Mutational analysis of a nanobody designed against a nucleotidyltransferase domain

The target was a nucleotidyltransferase domain-containing protein from Chloroflexota.

Target sequence: MTISEETLQSIVQRIVKEFKPQKIILFGSYARGEAKSSSDLDLVIIKDSNLPRTQRYAQVRRLFWGMGIPMDILVYTPQEFERYQSVPGSFTYTVTREGRVLYG

Starting nanobody sequence: EVQLVESGGGLVQAGGSLRLSCVASGITSALLAAAWYRQPPGNERDWVATIVLSRTTYADSVKGRFTVSRDNAKNTLYLQMNSLEPEDTATYYCWDDQYEIWGQGTLVTVSS

Backbone model:
């Protein structure tokens, strides 16, 4: 089952309320309008943080624990996102060109 | 404690194919943002392909010949290399953006 736009907006609002990010970017097949029942919801979140990058996604993932929504989440600080944003082949370059901003 | 280990390199004739693997150990959620690089003999490390969540991108020199994929259950990143050319000869490295670590590399030699 694919995630409805209503559910997507609910997810966004919950992240905004509980995590208070600067920006939320939808990525992958959902961003392209090509999602299928097997598709993960791909989110890239921009948020100031003092945590190591590997620990940040858990704070967001935990908000949706047990909901059965297949989600992949990456969290960058604004400085990390901007550092290679203009470099072709970098992760944040790809996200910038192909992502859909949902908040911020 | 977290390691990336590449395998699958070897000697192959031009026109041939190889599949490289990069296995992440030490945790279960690696390789969500990862890339393949290669270092030709005597040269600097060049970008080959990137996977970010579900999106793949490729250097112009490998488009249409190489495919990156990920198996989350096995914590493994793959690079399928088809129509290999002698210019593809290099040590291939995987890299994880979240941990900011490199693997040890696997040597690919393409003979004419």
């Amino acid at each position: 089952m694919t995630i409805s736009e209503e559910t997507l907006q609910s997810i966004v609002q919950r992240i905004v309320k509980e995590f208070k990010p600067q920006k939320i970017i939808l990525f992958g097949s959902y961003a392209r309008g090509e999602a299928k029942s097997s598709s993960d919801l791909d989110l890239v979140i921009i948020k100031d943080s003092n945590l190591p990058r590997t620990q940040r996604y858990a704070q967001v993932r935990r908000l949706f624990w047990g909901m059965g929504i297949p989600m992949d989440i990456l969290v960058y600080t604004p400085q990390e996102f901007e550092r290679y944003q203009s470099v072709p082949g970098s992760f944040t370059y790809t996200v910038t060109r192909e992502g859909r901003v949902l908040y911020g | 404690e977290v390691q990336l280990v590449e395998s699958g390199g070897g000697l192959v004739q031009a026109g041939g194919s190889l599949r490289l693997s990069c296995v992440a150990s030490g945790i279960t959620s690696a390789l969500l943002a990862a890339a393949w690089y290669r270092q030709p003999p005597g040269n600097e490390r060049d970008w080959v392909a990137t996977i970010v969540l579900s999106r793949t991108t490729y250097a112009d020199s490998v488009k249409g010949r190489f495919t990156v994929s990920r198996d989350n259950a096995k914590n493994t990143l793959y690079l399928q290399m088809n129509s290999l050319e002698p210019e593809d000869t290099a040590t291939y490295y995987c890299w994880d953006d979240q941990y900011e670590i490199w693997g040890q590399g696997t040597l690919v030699t393409v003979s004419s």

All structures and binding outcomes described here were computed rather than measured.

The first mutant combined A33F in CDR1 with Q98Y in CDR3. Binder Ala33 had rested against target Phe91, and binder Gln98 against target Arg53 and Leu74. Per the model, binding moved downward relative to the starting design, which remained the current lead. The new phenylalanine additionally reached target Ser90, and the tyrosine target Val75 and Tyr76, but the nanobody shifted and its Ala35 and Trp47 lost contact with target Phe91 and Gly89, respectively. The larger rings may not have fitted the original arrangement.

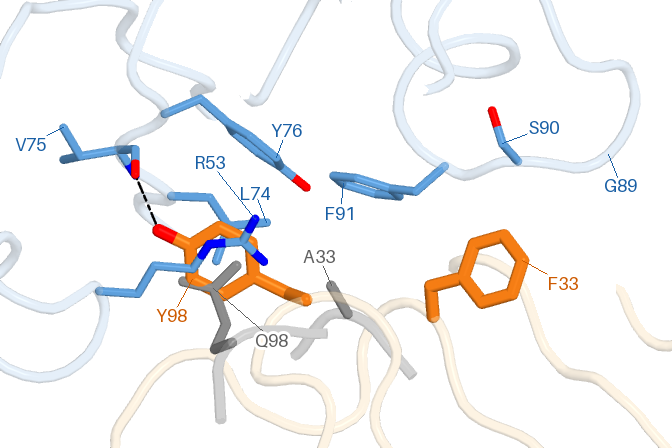
Q98Y and A33F near target Arg53, Leu74, Tyr76 and Phe91, with old side chains gray, new ones orange and target residues blue. Dashes in these pictures mark polar contacts in a single prediction; the text follows the consensus of the predictions, so the two can differ.

The next mutant carried A34Y in CDR1 with D97E and Y99F in CDR3. Binder Ala34 had only grazed target Phe91, and binder Tyr99 had lain against target Thr54. Binder Asp97 had formed a salt bridge with target Arg53, hydrogen-bonded to target Tyr76 and touched target Phe91. Introducing these mutations was predicted to lower binding. No reliable complex emerged, leaving the cause unresolved.

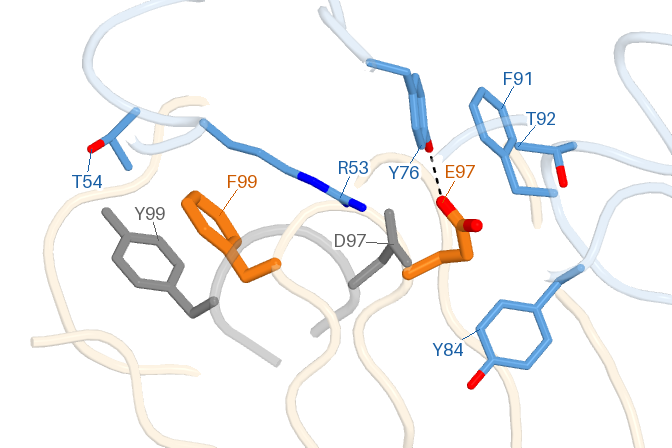
D97E and Y99F with target Arg53, Thr54, Tyr76 and Phe91.

S29D in CDR1 was paired with T50S in CDR2. Binder Ser29 had hydrogen-bonded to target Tyr57, while binder Thr50 had bonded to the backbone of target Gly89 and leaned on target Phe91. The pair weakened predicted binding, and the nanobody could not be placed with confidence. Serine keeps threonine's hydroxyl but lacks its methyl group, so a smaller side chain may have mattered, as may the new charge in CDR1.

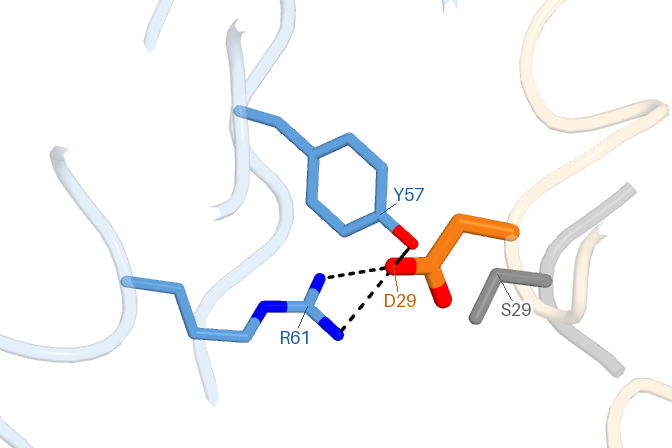
S29D with target Tyr57 and Arg61.

Y99P and E100L replaced adjacent CDR3 residues, a tyrosine that touched target Thr54 and a glutamate that formed a salt bridge with target Arg53. Modelled binding fell far below that of the current lead, with no dependable structure. Leucine cannot pair with a positive charge and proline restricts the backbone, so either could have unsettled the loop.

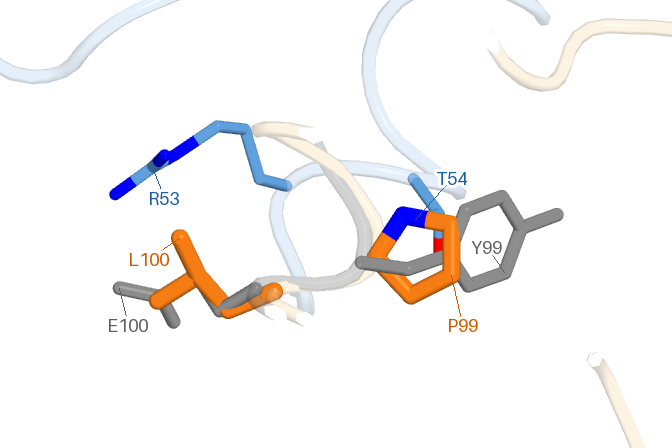
E100L and Y99P, overlaid on the earlier design's pose, with target Arg53 and Thr54.

Another mutant joined R55F in CDR2 to Y99H and E100Y in CDR3. Binder Arg55 had contacted target Phe27 and formed a salt bridge with target Glu98, while the CDR3 residues had engaged target Thr54 and Arg53. Introducing the set was expected to lower binding greatly. Its contacts could not be assigned, although removal of the acid at binder position 100, shared with the preceding mutant, was a possible cause.

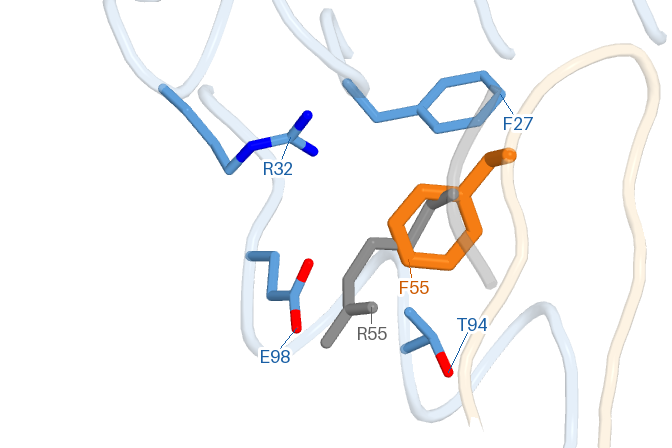
R55F with target Phe27, Arg32, Thr94 and Glu98.

T56E in CDR2 was tested with Y99E in CDR3. Binder Thr56 had no persistent partner, and binder Tyr99 lay against target Thr54. These mutations improved predicted binding, and the mutant became the current lead. Binder Glu56 likewise lacked a stable contact, and Glu99 still touched target Thr54. Elsewhere, binder Val52 gained target Thr94, binder Leu53 exchanged target Asp72 for Phe27, and binder Ser29 lost its hydrogen bond. These contacts did not clearly explain the gain, though added negative charge may have suited the area around target Arg53.

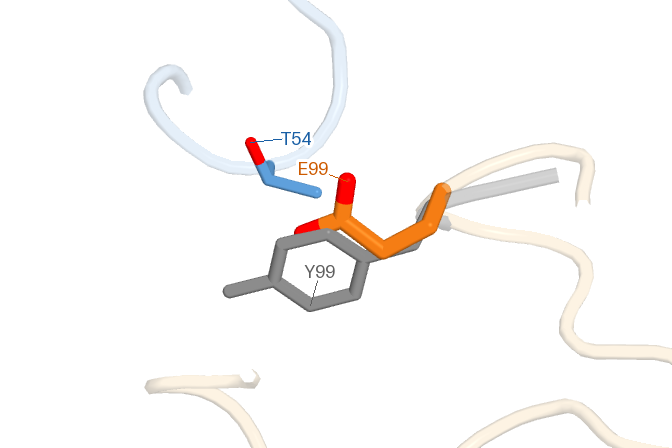
Y99E with target Thr54.

On this background, T57S was made in CDR2 and D97S in CDR3. Binder Thr57 had only brushed target Thr94, whereas binder Asp97 had engaged target Arg53, Tyr76 and Phe91. According to the model, binding dropped steeply relative to the current lead. No credible pose was obtained, but loss of the well-connected carboxylate seemed the likelier cause.

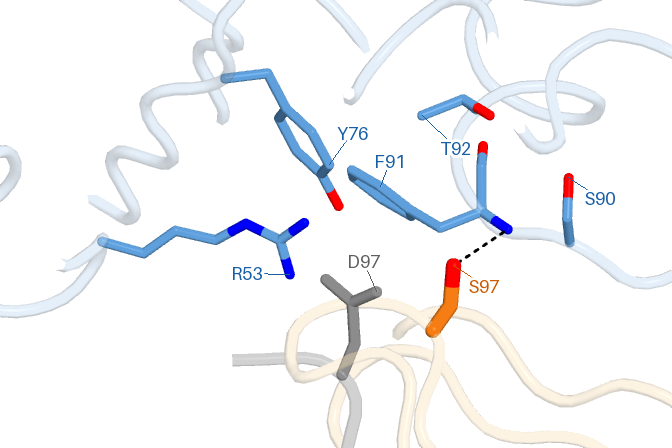
D97S with target Arg53, Tyr76 and Phe91.

R55K in CDR2 and D97Y in CDR3 altered the residues that formed salt bridges with target Glu98 and Arg53, respectively. Introducing them was predicted to lower binding sharply, and the binding geometry was uncertain. Lysine preserved the positive charge, which suggested that exchanging a small acid for a bulky ring was the more disruptive change.

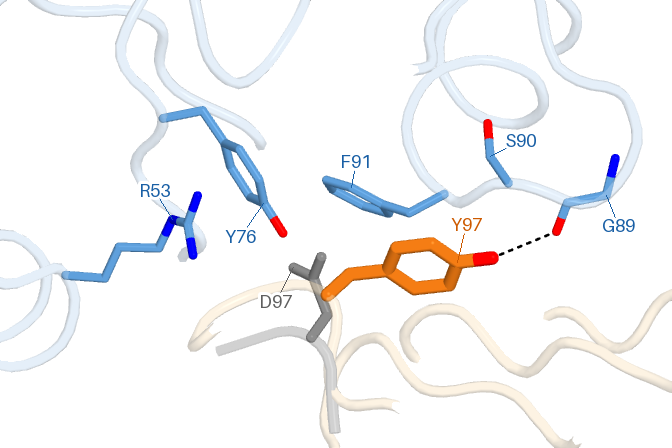
D97Y with target Arg53, Tyr76, Ser90 and Phe91.

S54L in CDR2 accompanied Q98K and E99D in CDR3. Binder Ser54 had hydrogen-bonded to target Asp42, binder Gln98 had contacted target Arg53 and Leu74, and binder Glu99 had touched target Thr54. The combination greatly weakened computed binding and gave no trustworthy complex. Leucine lacks serine's hydroxyl, and lysine would bring positive charge toward target Arg53, so both were plausible liabilities.

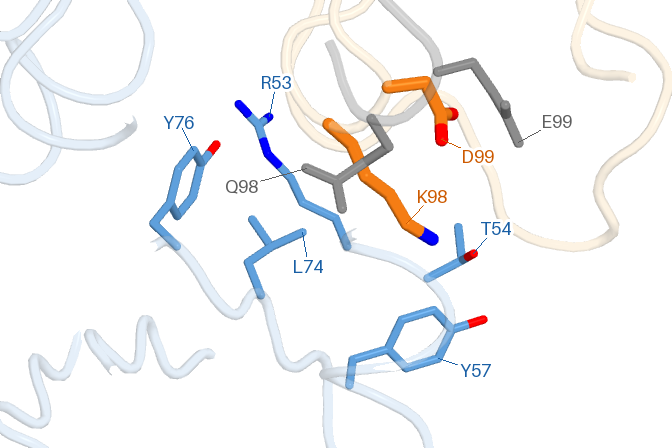
Q98K and E99D with target Arg53, Thr54 and Leu74.

The CDR2 mutations I51R and T57A replaced residues in marginal contact with target Phe91 and Thr94, respectively. In the model, binding moved downward from the current lead. Binder Arg51 remained peripheral and Ala57 had no lasting partner. Binder Gln98 gained a hydrogen bond to target Tyr76, but binder Val52 lost target Thr94 and binder Arg55 approached the similarly charged target Arg32. The cost may therefore have been indirect, through rearrangement of CDR2.

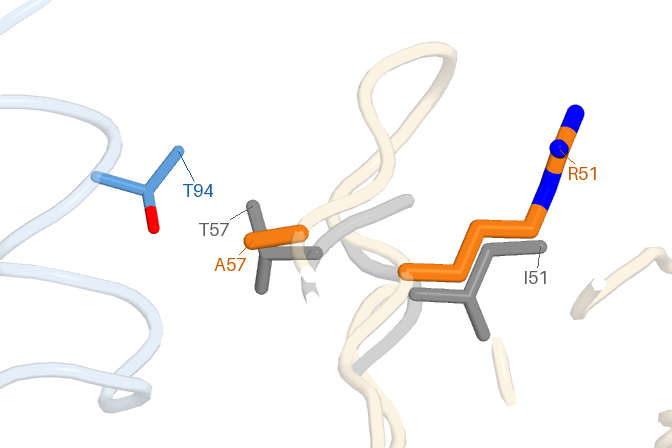
I51R and T57A with target Thr94.

T50N and V52I also lay in CDR2. Binder Thr50 had contacted target Gly89 and Phe91, and binder Val52 had sat among target Phe27, Phe91 and Thr94. Introducing the pair was predicted to raise binding, and both mutations were carried forward. Binder Asn50 kept the hydrogen bond to the target Gly89 backbone, binder Ile52 reached target Leu74, and binder Leu53 regained target Asp72. Isoleucine may have filled this hydrophobic patch more fully, although neither mutation was tested alone. Binder Arg55 again lay near target Arg32, so that proximity did not preclude a gain.

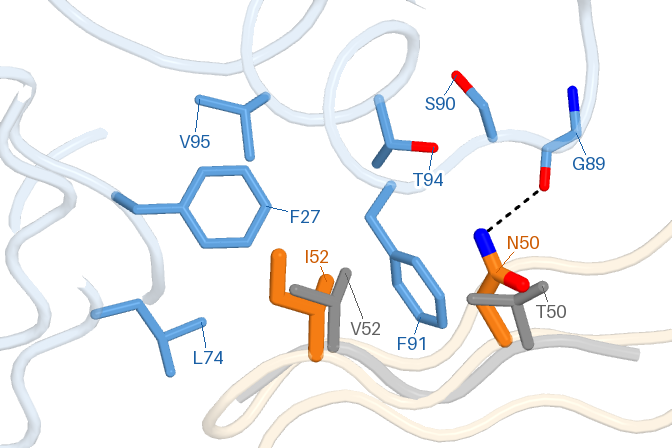
V52I and T50N with target Phe27, Leu74, Gly89 and Phe91.

R55T in CDR2 was then combined with Q98E and E100D in CDR3. Binder Arg55 had touched target Phe27 and paired with target Glu98 while lying close to target Arg32. Binder Gln98 had rested on target Arg53 and Leu74, and binder Glu100 had formed a salt bridge with that same arginine. The mutations improved modelled binding, and this mutant became the current lead.

Binder Thr55 kept the contact with target Phe27 and hydrogen-bonded to target Arg32. Binder Glu98 made backbone hydrogen bonds with target Arg53 and Tyr76, while binder Asp100 formed a salt bridge with target Arg83 and a hydrogen bond with target Tyr84. The binder's framework residues Tyr37 and Trp47 gained target Pro88, and its Asn50 bonded to target Thr94, although some packing against target Phe91 and Leu74 was lost. Relief of charge repulsion and the new polar contacts probably contributed, in unknown proportions.

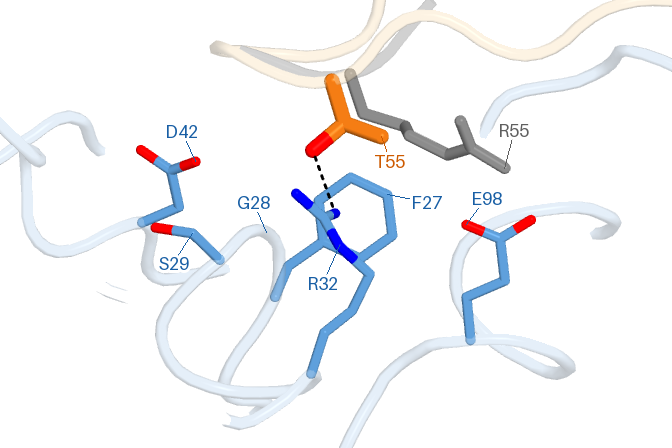
R55T with target Phe27, Arg32 and Glu98.

The following mutant carried T57K in CDR2 and D97Y in CDR3. Binder Thr57 had skimmed target Thr94 and Glu98, and binder Asp97 by now hydrogen-bonded to target Tyr76 and the backbone of target Phe91. Per the model, binding declined relative to the current lead. Binder Lys57 formed a salt bridge with target Glu98, and binder Tyr97 lay against target Tyr76, Tyr84 and Phe91 and made new hydrogen bonds. However, binder Glu98 lost its packing against target Leu74 and Tyr76, suggesting that the ring was accommodated at its neighbor's expense.

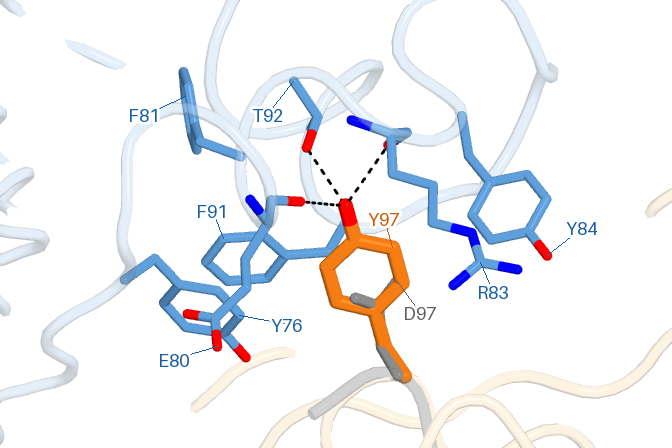
D97Y with target Tyr76, Glu80, Tyr84, Phe91 and Thr92.

T28D, S54I and D100G fell in CDR1, CDR2 and CDR3, respectively. Binder Thr28 had scarcely reached target Thr54, binder Ser54 had bonded to target Asp42, and binder Asp100 had engaged target Arg83 and Tyr84. Introducing these mutations was expected to lower binding substantially. No reliable structure resulted, but neither isoleucine nor glycine could supply the former polar side-chain contacts, which may explain the loss.

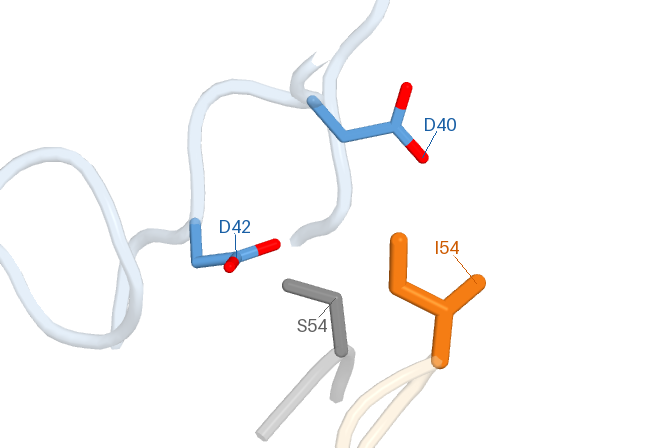
S54I with target Asp40 and Asp42.

S29T in CDR1 was paired with L53W in CDR2. Binder Ser29 had lightly touched target Thr54, and binder Leu53 had nestled against target Asp42, Asp72 and Leu74. The pair strongly weakened predicted binding. The tryptophan additionally reached target Phe27, Val44 and Ile73, but binder Ser54 lost its bond to target Asp42 and binder Leu32 left target Leu74. Binder Asp97 exchanged its bond to the target Phe91 backbone for a salt bridge with target Arg53. The large ring probably displaced useful neighboring interactions.

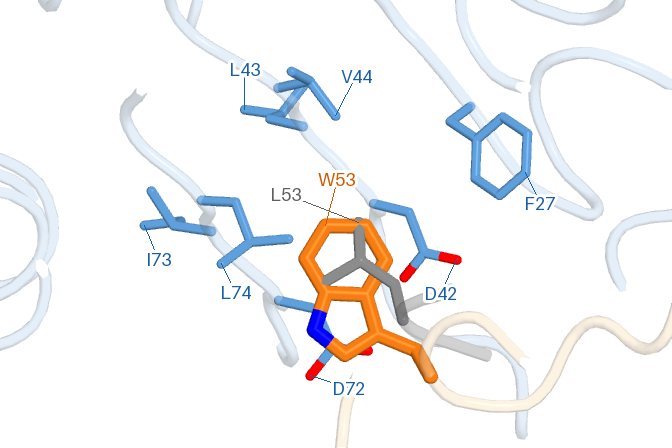
L53W with target Phe27, Asp42, Val44, Asp72 and Leu74.

S54K in CDR2 and D100Y in CDR3 replaced the serine bonded to target Asp42 and the aspartate engaged with target Arg83 and Tyr84. Computed binding moved far below that of the current lead, and no convincing pose was found. Although lysine could in principle pair with the target aspartate, it may have been too long for the site, and tyrosine could not retain the salt bridge.

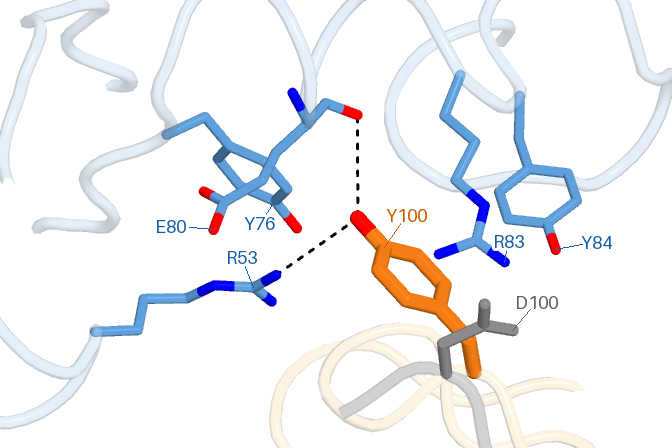
D100Y with target Arg53, Arg83 and Tyr84.

I52L and L53D changed neighboring CDR2 residues. Binder Ile52 had contacted target Phe27, Phe91 and Thr94, and binder Leu53 had covered target Asp42, Asp72 and Leu74. Introducing both was predicted to lower binding severely. The new contacts were undetermined, but a carboxylate beside the target aspartates would probably be repelled, and the effect of I52L could not be separated.

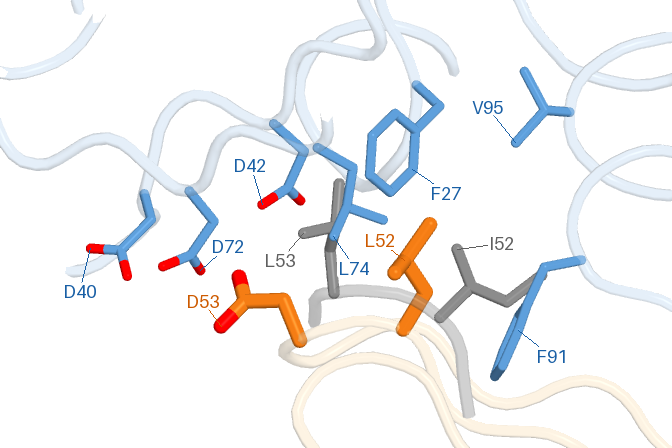
I52L and L53D with target Phe27, Asp42, Asp72, Leu74 and Phe91.

The best design overall carried T50N, V52I, R55T, T56E, Q98E, Y99E and E100D. It was predicted to bind far better than the starting nanobody, and its interface was modelled with confidence.

Final nanobody sequence: EVQLVESGGGLVQAGGSLRLSCVASGITSALLAAAWYRQPPGNERDWVANIILSTETYADSVKGRFTVSRDNAKNTLYLQMNSLEPEDTATYYCWDDEEDIWGQGTLVTVSS

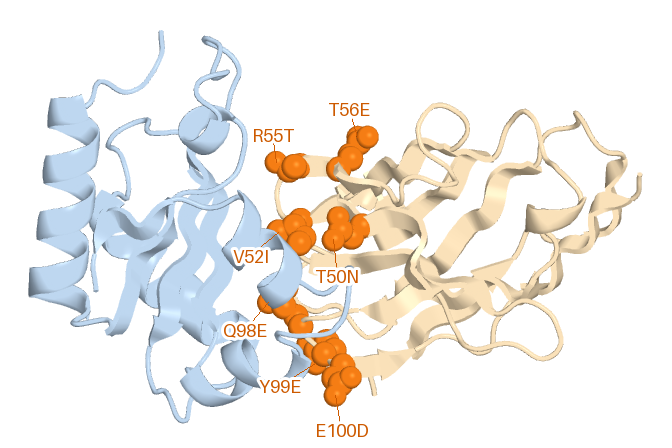
The final complex, with the target pale blue, the binder pale orange and side chains that differ from the start as orange spheres.

Because every mutant contained several changes, preferences at single positions remained inferences. The predictions favored modest aliphatic side chains over the target's Phe27, Leu74 and Phe91 surface, supplied by binder Leu32, Ala33, Ile52 and Leu53. Around these they favored compact polar residues, with binder Asn50 bonding to target Gly89 and Thr94, binder Ser54 to target Asp42, and binder Thr55 to target Arg32. Binder Tyr37 and Trp47 held the target loop at Pro88 and Gly89, and binder Trp95 met target Tyr84 and Ser90. An acidic CDR3 was also preferred, with binder Asp97 and Glu98 engaging the region of target Arg53, Tyr76 and Phe91, and binder Asp100 pairing with target Arg83.

The predictions disfavored mutants with aromatic rings at binder positions 33, 53, 97 or 98, a larger residue at 54, an acid at 53, a lysine at 98, or no acid at 97 or 100. Bulky rings that added contacts of their own while others were lost consistently accompanied weaker predicted binding.